# Designing a nanobody against a GrpB family protein

The target is a GrpB family protein from Alkalicoccobacillus porphyridii, possibly a single domain of it. The binder is a nanobody of 124 residues. Every structure and binding effect described here is computed, not measured.

Target sequence: MRRWSRVSEYVDKSQWPVWAEEPIIIEEPTPMWQVMGEEEKKKLFTLLGAFAVKEIEHIGSTSIPNLPAKPIIDMMAKIKDFGQLKEIIQVLEEFDWHYVPQDLDQREWRRYFVKVHNDKRVAHLHLVKEGTQRWDEHLKFRDTLRENKNVVQEYASLKKRLAIKFTDDREAYTEAKSQFIQSIIKQ

Starting nanobody: QVQLVESGGGLVQAGGSLRLSCAASRRLDSFNAMAWFRQAPGKEREFVAKINIASDRTTYGDSVKGRFTISRDKGKNTVYLQMDSLKPEDTAVYYCAARPWPSNSLDPSAFDYWGQGTQVTVSS

This is the structural model for those sequences.
Amino acid sequence: MRRWSRVSEYVDKSQWPVWAEEPIIIEEPTPMWQVMGEEEKKKLFTLLGAFAVKEIEHIGSTSIPNLPAKPIIDMMAKIKDFGQLKEIIQVLEEFDWHYVPQDLDQREWRRYFVKVHNDKRVAHLHLVKEGTQRWDEHLKFRDTLRENKNVVQEYASLKKRLAIKFTDDREAYTEAKSQFIQSIIKQ
Amino acid sequence: QVQLVESGGGLVQAGGSLRLSCAASRRLDSFNAMAWFRQAPGKEREFVAKINIASDRTTYGDSVKGRFTISRDKGKNTVYLQMDSLKPEDTAVYYCAARPWPSNSLDPSAFDYWGQGTQVTVSS
């Protein structure tokens, strides 16, 4: 499956906290999301530099100007392997980044953290193993949309139409979005 | 469907020590954190100690810091509370709690699973 889906689509939702199960609220775009992504990137470089992390990117819908989205700052950082994971977890916990147990995330190519502020999820960190297609795919999608306002409008319109069409079918909604995302990545 | 079972409570003289155990029905690494709370008669449930499972980082309530130690056994689904230098004020029912997802809160409402509790009585 080649979905860009969040963790909740691959994990038993009965183990998720209440805020993880709330309806997705799409907000109008604000330039502040890109500002927040840059600030988070700088902080993460400071925290992860000791682990030879040299590439950190703001990804996902909040990294794309003028695209409606959930107000979640998605970050990804490239790492060679997960041998220092425990030390990374300890460092990140001091700055409100909390490790999601592997039994919940179930993705071998990443380790997943959520940043929680006032019991609200405000950011995600994808610690991505070097050599995976996922890194390049995320960047290609982001960079293509950043350069193409018409594609951004097409995706925004698609999300609106799909939310109406598949109001009670999150799986069909996600699958239809995945088809659009793949069409961009293959260009 | 997580079960938590406390044991090790009892009567002890002031200045003494006691070790509580909490056995979980699930592997500990499926939780973000496990914690001990206590409730004295007529009082609200009070945070005692927490261990973040993935990191082994610990947090203590001010009234027990330096006297109590939370730990876990890597080979068992068990969390412990070592209680040293016990005082009559430590008399309470002690509860084990667990949460699968991260939270910054130490409030009881931030924990999803609870044991039945074990009585600790500290005599003067």

The site includes a helical stretch of the target from K86 to E94, the segment from H98 to L104, a strand and loop from Y112 to D119, and a patch from Q15 to W19. Numbering runs sequentially along each chain and follows no antibody scheme.

At the start, the binder's CDR2 lies against the helical stretch, with N52, S55 and R57 gathered around target E93. In CDR3, W101 and P102 rest on mostly hydrophobic target side chains. A script chooses the replacements, all in the binder, and each trial is compared with the best design so far, called the reference.

## Trial 1: S103R

The binder bearing S103R is predicted to stick to the target about as well as the reference. This CDR3 serine only grazes target H98 and D119, whereas arginine forms a salt bridge with D119. The pose shifts, however, and CDR3 loses packing on target V100 and V114 and a hydrogen bond to H98. These losses may cancel the gain, and the starting design remains the reference.

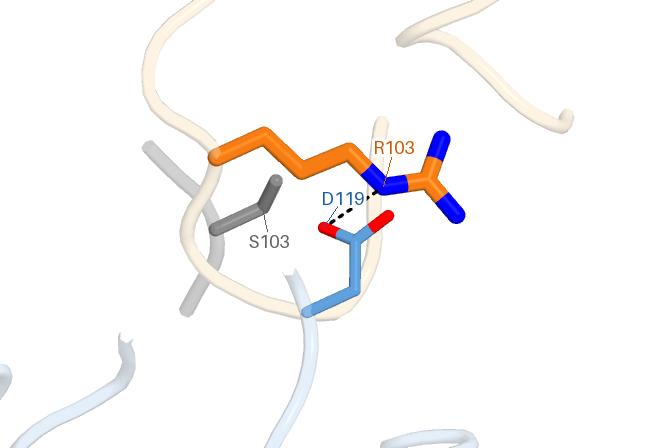
S103R beside target D119, with the old side chain in gray, the new one in orange and target residues in blue. Each close-up shows one of several predicted models, with close polar atoms joined by dashes; the description keeps to bonds found in a majority of the models.

## Trial 2: S105T

The binder with S105T is expected to underperform the reference. S105, in CDR3, has only marginal contact with target D119, and the threonine variant yields no reliable pose. Its branched side chain may suit the loop less well, though the contacts cannot establish this. Serine stays.

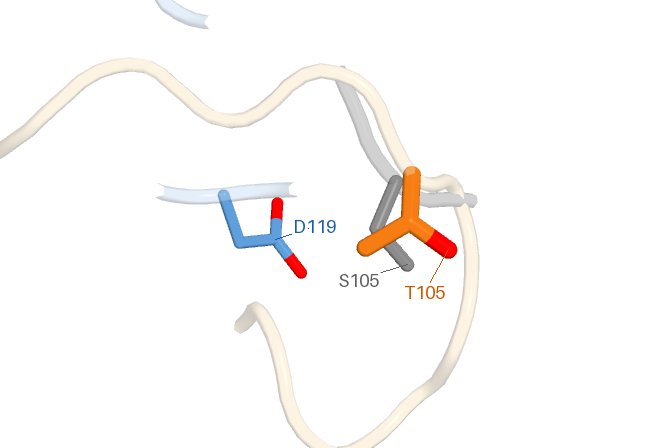
S105T near target D119.

## Trial 3: N52S

Modeling suggests that, upon N52S, the binder loses affinity for the target. In CDR2, N52 both packs against target E93 and hydrogen-bonds to it. With serine, the binder cannot be placed with confidence, perhaps because the shorter side chain falls short of that carboxylate. Asparagine is kept.

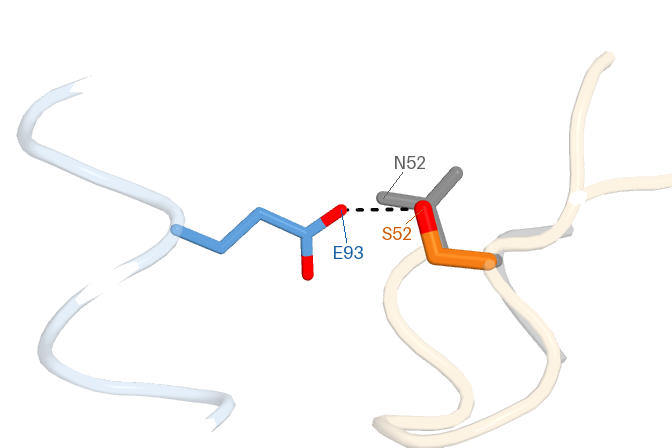
N52S near target E93.

## Trial 4: D56E

The binder bearing D56E is predicted to hold the target better than the reference does. The CDR2 aspartate forms a salt bridge with target K86, which the longer glutamate only brushes in this model. Meanwhile, binder N32 gains a hydrogen bond to the backbone of target Y99. The benefit may therefore lie in how the whole binder settles. D56E is carried forward.

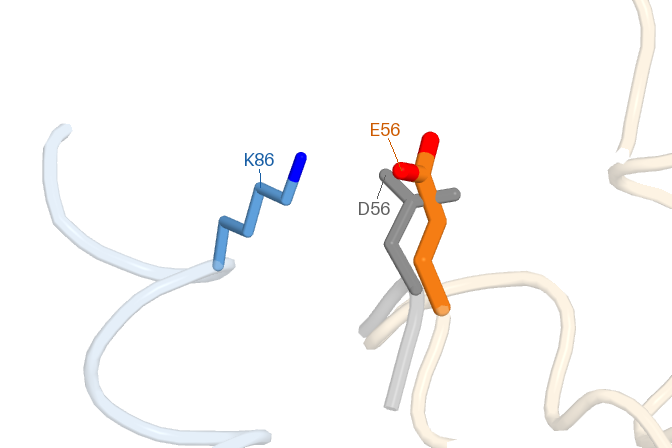
D56E beside target K86.

## Trial 5: P100G

The binder with P100G is computed to outbind the reference. The CDR3 proline lightly touches target Q15, P101 and L104, and glycine stays just in touch with P101 and L104 as the pose shifts. No new contact at this position explains the gain. Removing proline's ring frees the backbone, which may let the neighboring loop residues seat better. P100G joins the reference.

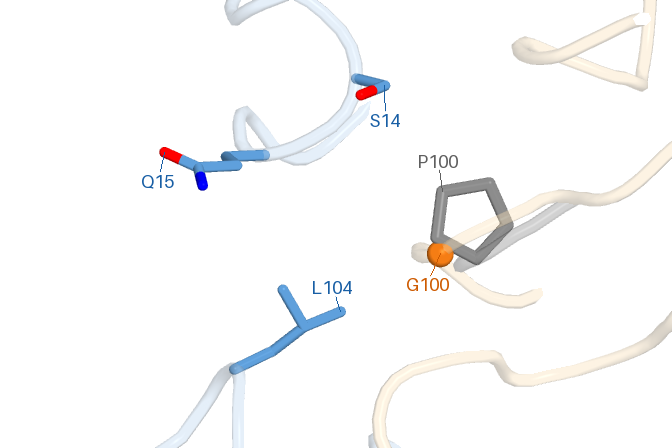
P100G with target S14, Q15 and L104.

## Trial 6: N104H

Modeling suggests that, upon N104H, the binder loses a great deal of affinity. In the current reference, this CDR3 asparagine skims target H98, V116 and D119. Histidine packs on H98 and hydrogen-bonds to D96 in a shifted pose. The ring may be too bulky here, making its contacts at the expense of the overall fit. It is not kept.

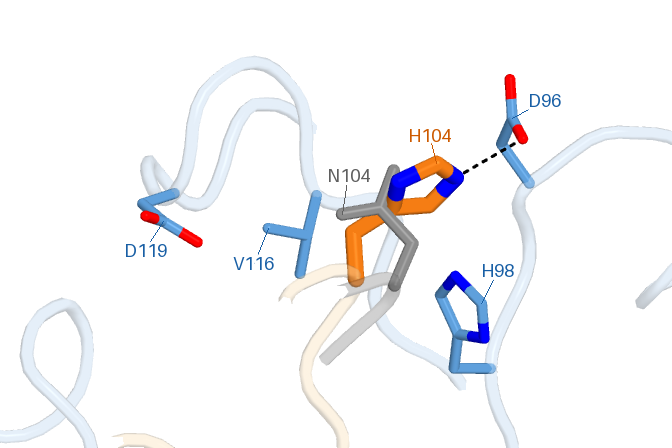
N104H with target D96, H98, V116 and D119.

## Trial 7: N32Q

The binder bearing N32Q is expected to stick about as well as the reference. In CDR1, N32 packs on target P101 and hydrogen-bonds to the Y99 backbone. Glutamine keeps the packing but gives up the bond as the pose moves, so that bond appears dispensable. The reference is unchanged.

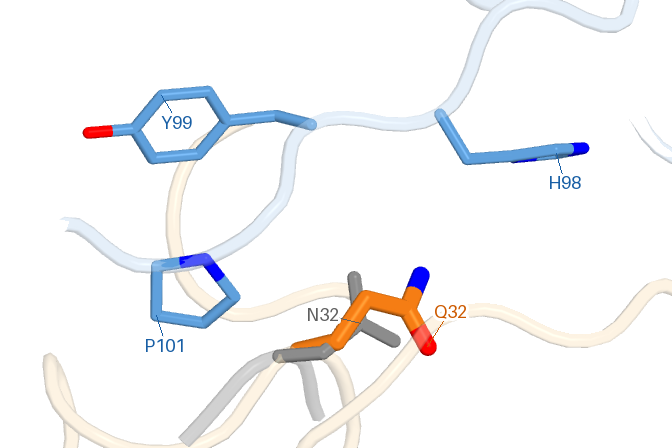
N32Q with target H98, Y99 and P101.

## Trial 8: D29A, S109R and Y113N

The binder with D29A, S109R and Y113N is predicted to roughly match the reference. Position 29, in CDR1, grazes target P101 before and after. In CDR3, position 109 has no lasting contact either way, and position 113 loses a faint one with target Q15. The pose shifts, but these peripheral positions seem to tolerate the combination. None of the replacements is adopted.

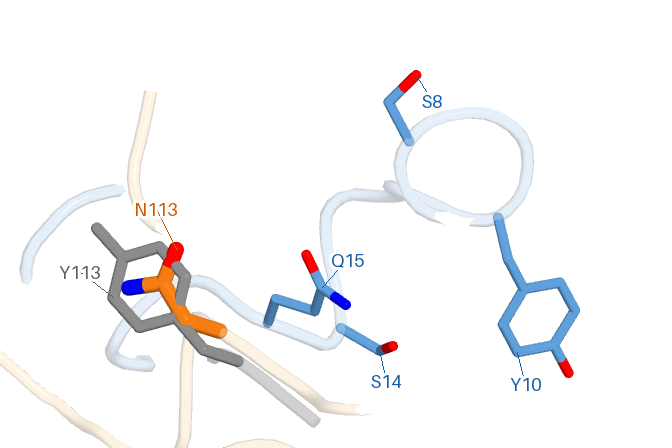
Y113N with target S8, Y10, S14 and Q15.

## Trial 9: D29Y, S30N and Y113L

Modeling suggests that, upon D29Y, S30N and Y113L, the binder loses much of its affinity. Binder D29 and Y113 contribute little contact, but S30 in CDR1 packs against target D103. The variant has no dependable pose. Larger side chains at 29 and 30 might crowd this edge of the site, although no single replacement can be blamed. All are dropped.

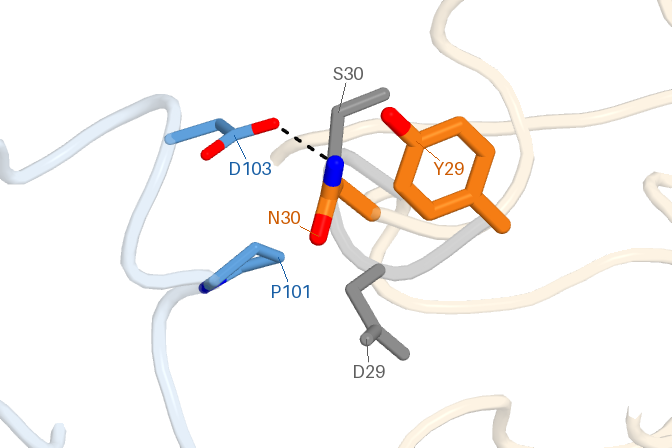
S30N and D29Y near target P101 and D103.

## Trial 10: D29S, E56D and G100P

The binder bearing D29S, E56D and G100P is predicted to stick far less well than the reference, and its placement is uncertain. In the reference as now modeled, E56 packs on target K86 and forms a salt bridge with it, while binder D29 and G100 make only light contacts. Undoing two earlier gains plausibly explains the loss, though D29S may contribute. The reference stands.

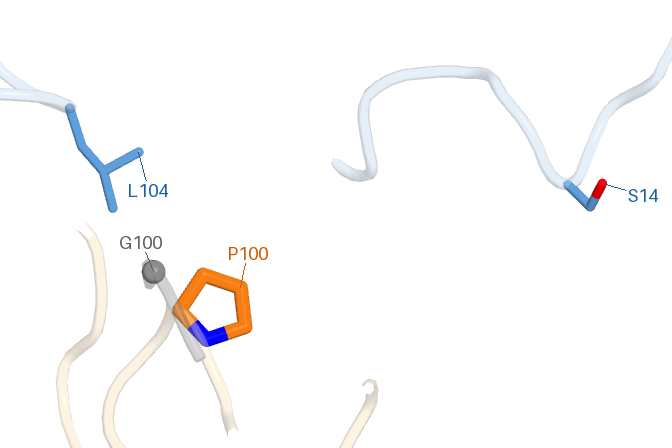
G100P with target S14 and L104.

## Trial 11: F111L

The binder with F111L is expected to underperform the reference badly. F111, in CDR3, has no persistent contact with the target, yet leucine leaves the complex without a reliable pose. Interface contacts do not explain this. An aromatic ring near the base of CDR3 often braces the loop against the framework, and it may do so here. Phenylalanine stays.

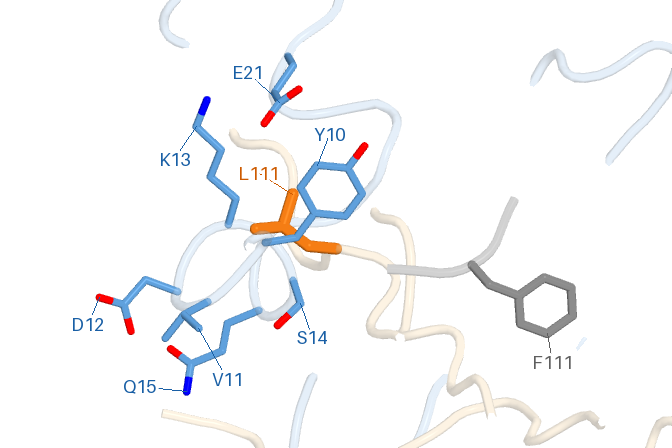
F111L laid onto the earlier design's pose, with target residues including Y10, S14, Q15 and E21.

## Trial 12: N32I

Modeling suggests that, upon N32I, the binder loses affinity. Like glutamine, isoleucine packs on target P101 without bonding to Y99, so the missing bond is an unlikely explanation. Here the shifted pose adds a hydrogen bond from binder S103 to target D119, but takes binder S30 off target D103, and binder W101 and P102 off target V100. A branched hydrophobic side chain may fit less easily than an amide. It is not kept.

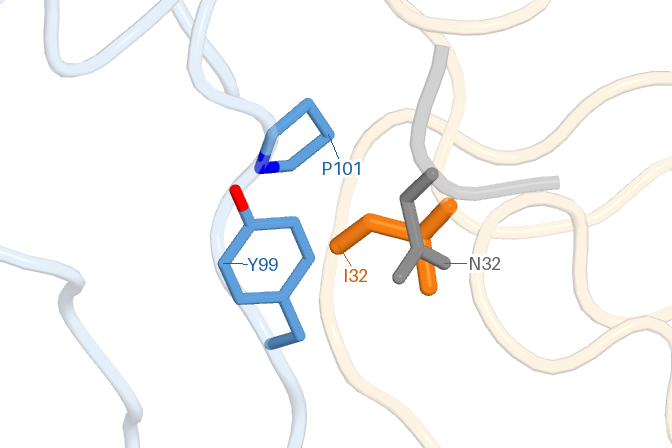
N32I with target Y99 and P101.

## Trial 13: N32Q, S103R and N104D

The binder bearing N32Q, S103R and N104D is predicted to stick better than the reference. The pose shifts, and Q32 retains packing on target P101 without the Y99 bond. Position 103 goes from no stable contact to packing on target V18. Where N104 only skimmed the surface, D104 packs on target V116 and H117 and hydrogen-bonds to the backbone of N118 and D119.

Backbone NH groups suit a carboxylate, which may offset the nearby negative charge of target D119. N32Q and S103R each made little difference alone, making N104D a plausible contributor, but this trial does not isolate it. All three are carried forward.

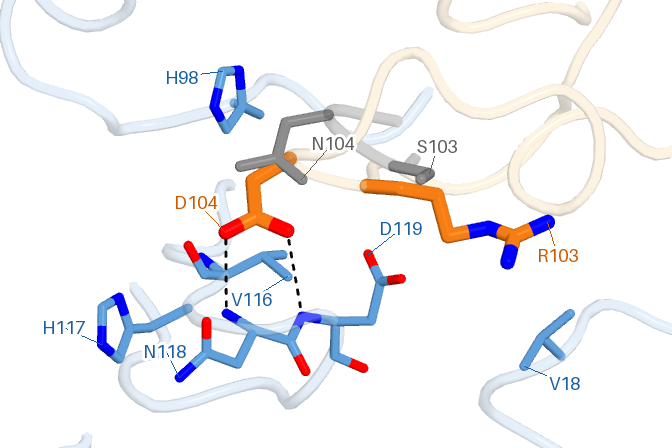
N104D and S103R with target V18, H98 and V116 through D119.

## Trial 14: S105G

The binder with S105G is computed to fall far short of the reference. Serine again only grazes target D119, and the glycine variant has no trustworthy pose. Since threonine also fared poorly, serine may help shape CDR3 in a way that neither a branched nor an absent side chain can. It is retained.

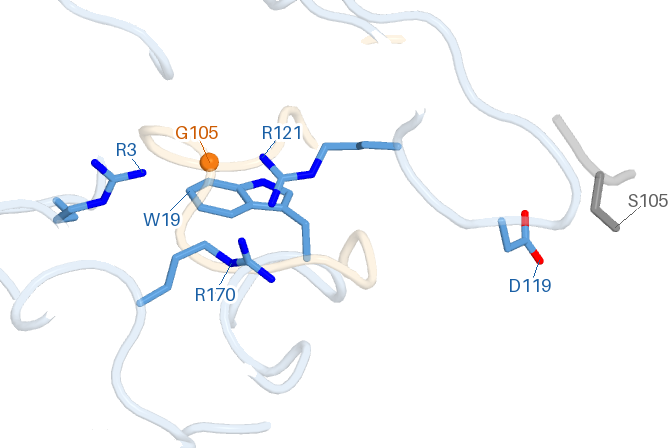
S105G laid onto the earlier design's pose, with target R3, W19, D119, R121 and R170.

## Trial 15: D29F, E56D and R103S

Modeling suggests that, upon D29F, E56D and R103S, the binder suffers a large loss of affinity. Position 29 still brushes target P101 and D103, and position 56 keeps its salt bridge with K86. Position 103 trades packing on target V18 for a hydrogen bond to D119. Elsewhere, binder S30 swaps packing on target D103 for a hydrogen bond, and framework R72 approaches the like-charged target K86. Lost packing and repulsion may both matter, but the replacements cannot be separated. None is kept.

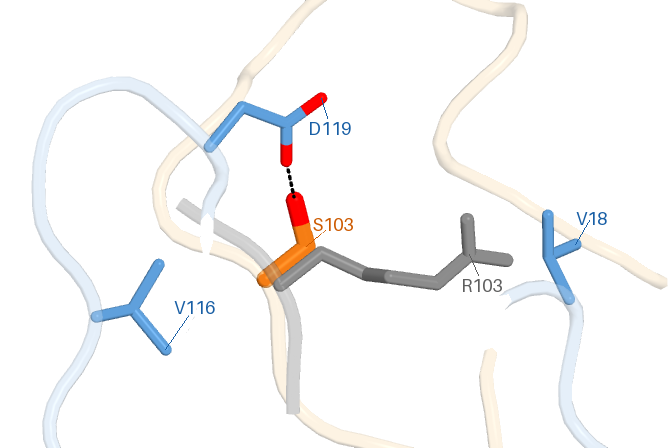
R103S with target V18, V116 and D119.

## Trial 16: D104S

The binder bearing D104S is expected to stick less well than the reference. Serine still packs on target V116 and hydrogen-bonds to both the backbone and side chain of D119, but loses H117 and N118. Although it removes the like-charge pairing, it engages less of the target loop. This suggests that aspartate's fit outweighs the repulsion, and D104 stays.

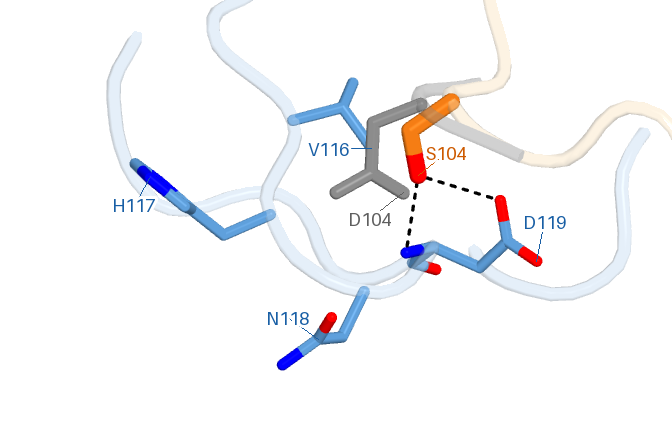
D104S with target V116, H117, N118 and D119.

## Trial 17: W101M

The binder with W101M is predicted to perform about on par with the reference. The CDR3 tryptophan packs on target P17, W19, V100, L104 and Y112. Methionine loses P17 and Y112 but keeps the rest, so a flexible hydrophobic side chain seems sufficient for this patch. The reference retains tryptophan.

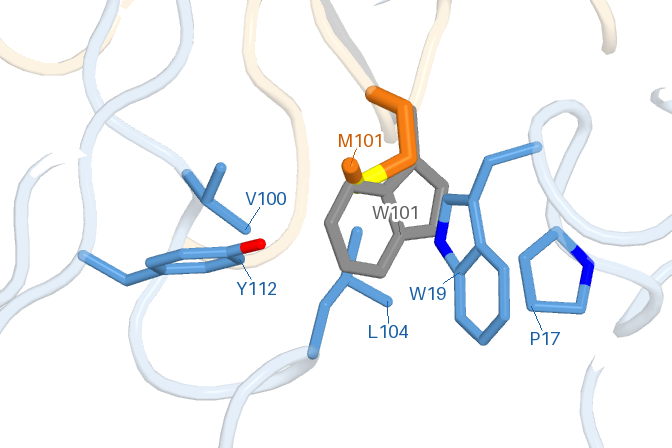
W101M with target P17, W19, V100, L104 and Y112.

## Trial 18: Q32N, E56D and S105G

Modeling suggests that, upon Q32N, E56D and S105G, the binder loses affinity. Position 32 slips from packing on target P101 to grazing H98, Y99 and P101. The salt bridge from position 56 to target K86 fades, framework K74 comes near that same lysine, and position 105 loses its faint contact with target D119. The loss fits earlier results at 56 and 105, though it is smaller than with S105G alone, which the contacts do not explain. The set is not adopted.

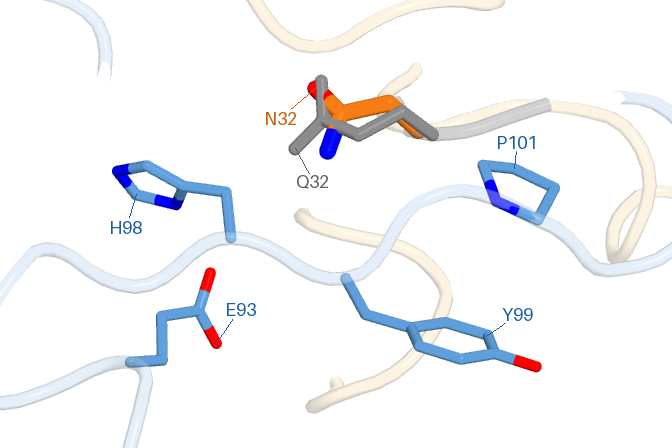
Q32N with target E93, H98, Y99 and P101.

## The final design

The best design is that of trial 13, which carries N32Q, D56E, P100G, S103R and N104D. It is predicted to bind far better than the starting nanobody, and its interface is modeled with confidence.

Final sequence: QVQLVESGGGLVQAGGSLRLSCAASRRLDSFQAMAWFRQAPGKEREFVAKINIASERTTYGDSVKGRFTISRDKGKNTVYLQMDSLKPEDTAVYYCAARGWPRDSLDPSAFDYWGQGTQVTVSS

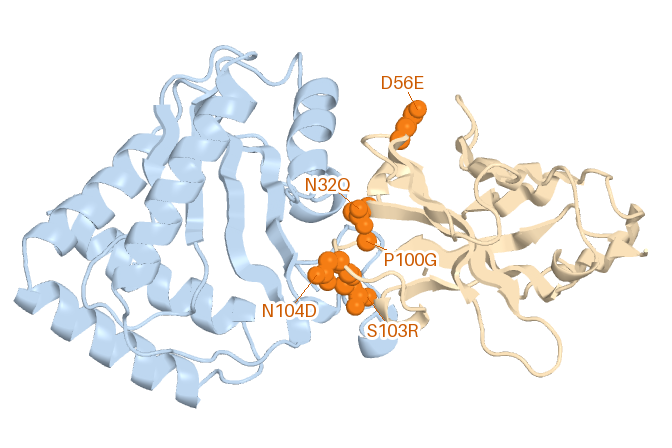
The final complex, with the target in pale blue, the binder in pale orange and side chains that differ from the start as orange spheres.

## What this target wants from a binder

Along the target's helical stretch, the predictions favor polar partners in CDR2: asparagine at 52 for target E93, and glutamate over aspartate at 56 beside K86. Binder A54, S55 and R57 complete this face but were never varied. In CDR1, an amide at 32 suits the spot beside target P101, while R27 and S30 meet target D103 in the final model.

In CDR3, the predictions favor glycine at 100, then tryptophan or methionine at 101 for the hydrophobic patch of target W19, V100 and L104. Binder P102 adds packing on target H98, V100 and V114. Aspartate is preferred at 104, against the target's V116 to D119 segment. Arginine at 103 packs on target V18, though it has no demonstrated benefit alone.

The predictions argue against serine at 52, isoleucine at 32, and histidine or serine at 104. Aromatic residues at 29 are suspect, but appear only in combinations. Binder S105 and F111 are best left in place, since replacing them is predicted to weaken binding even though they make little or no contact with the target.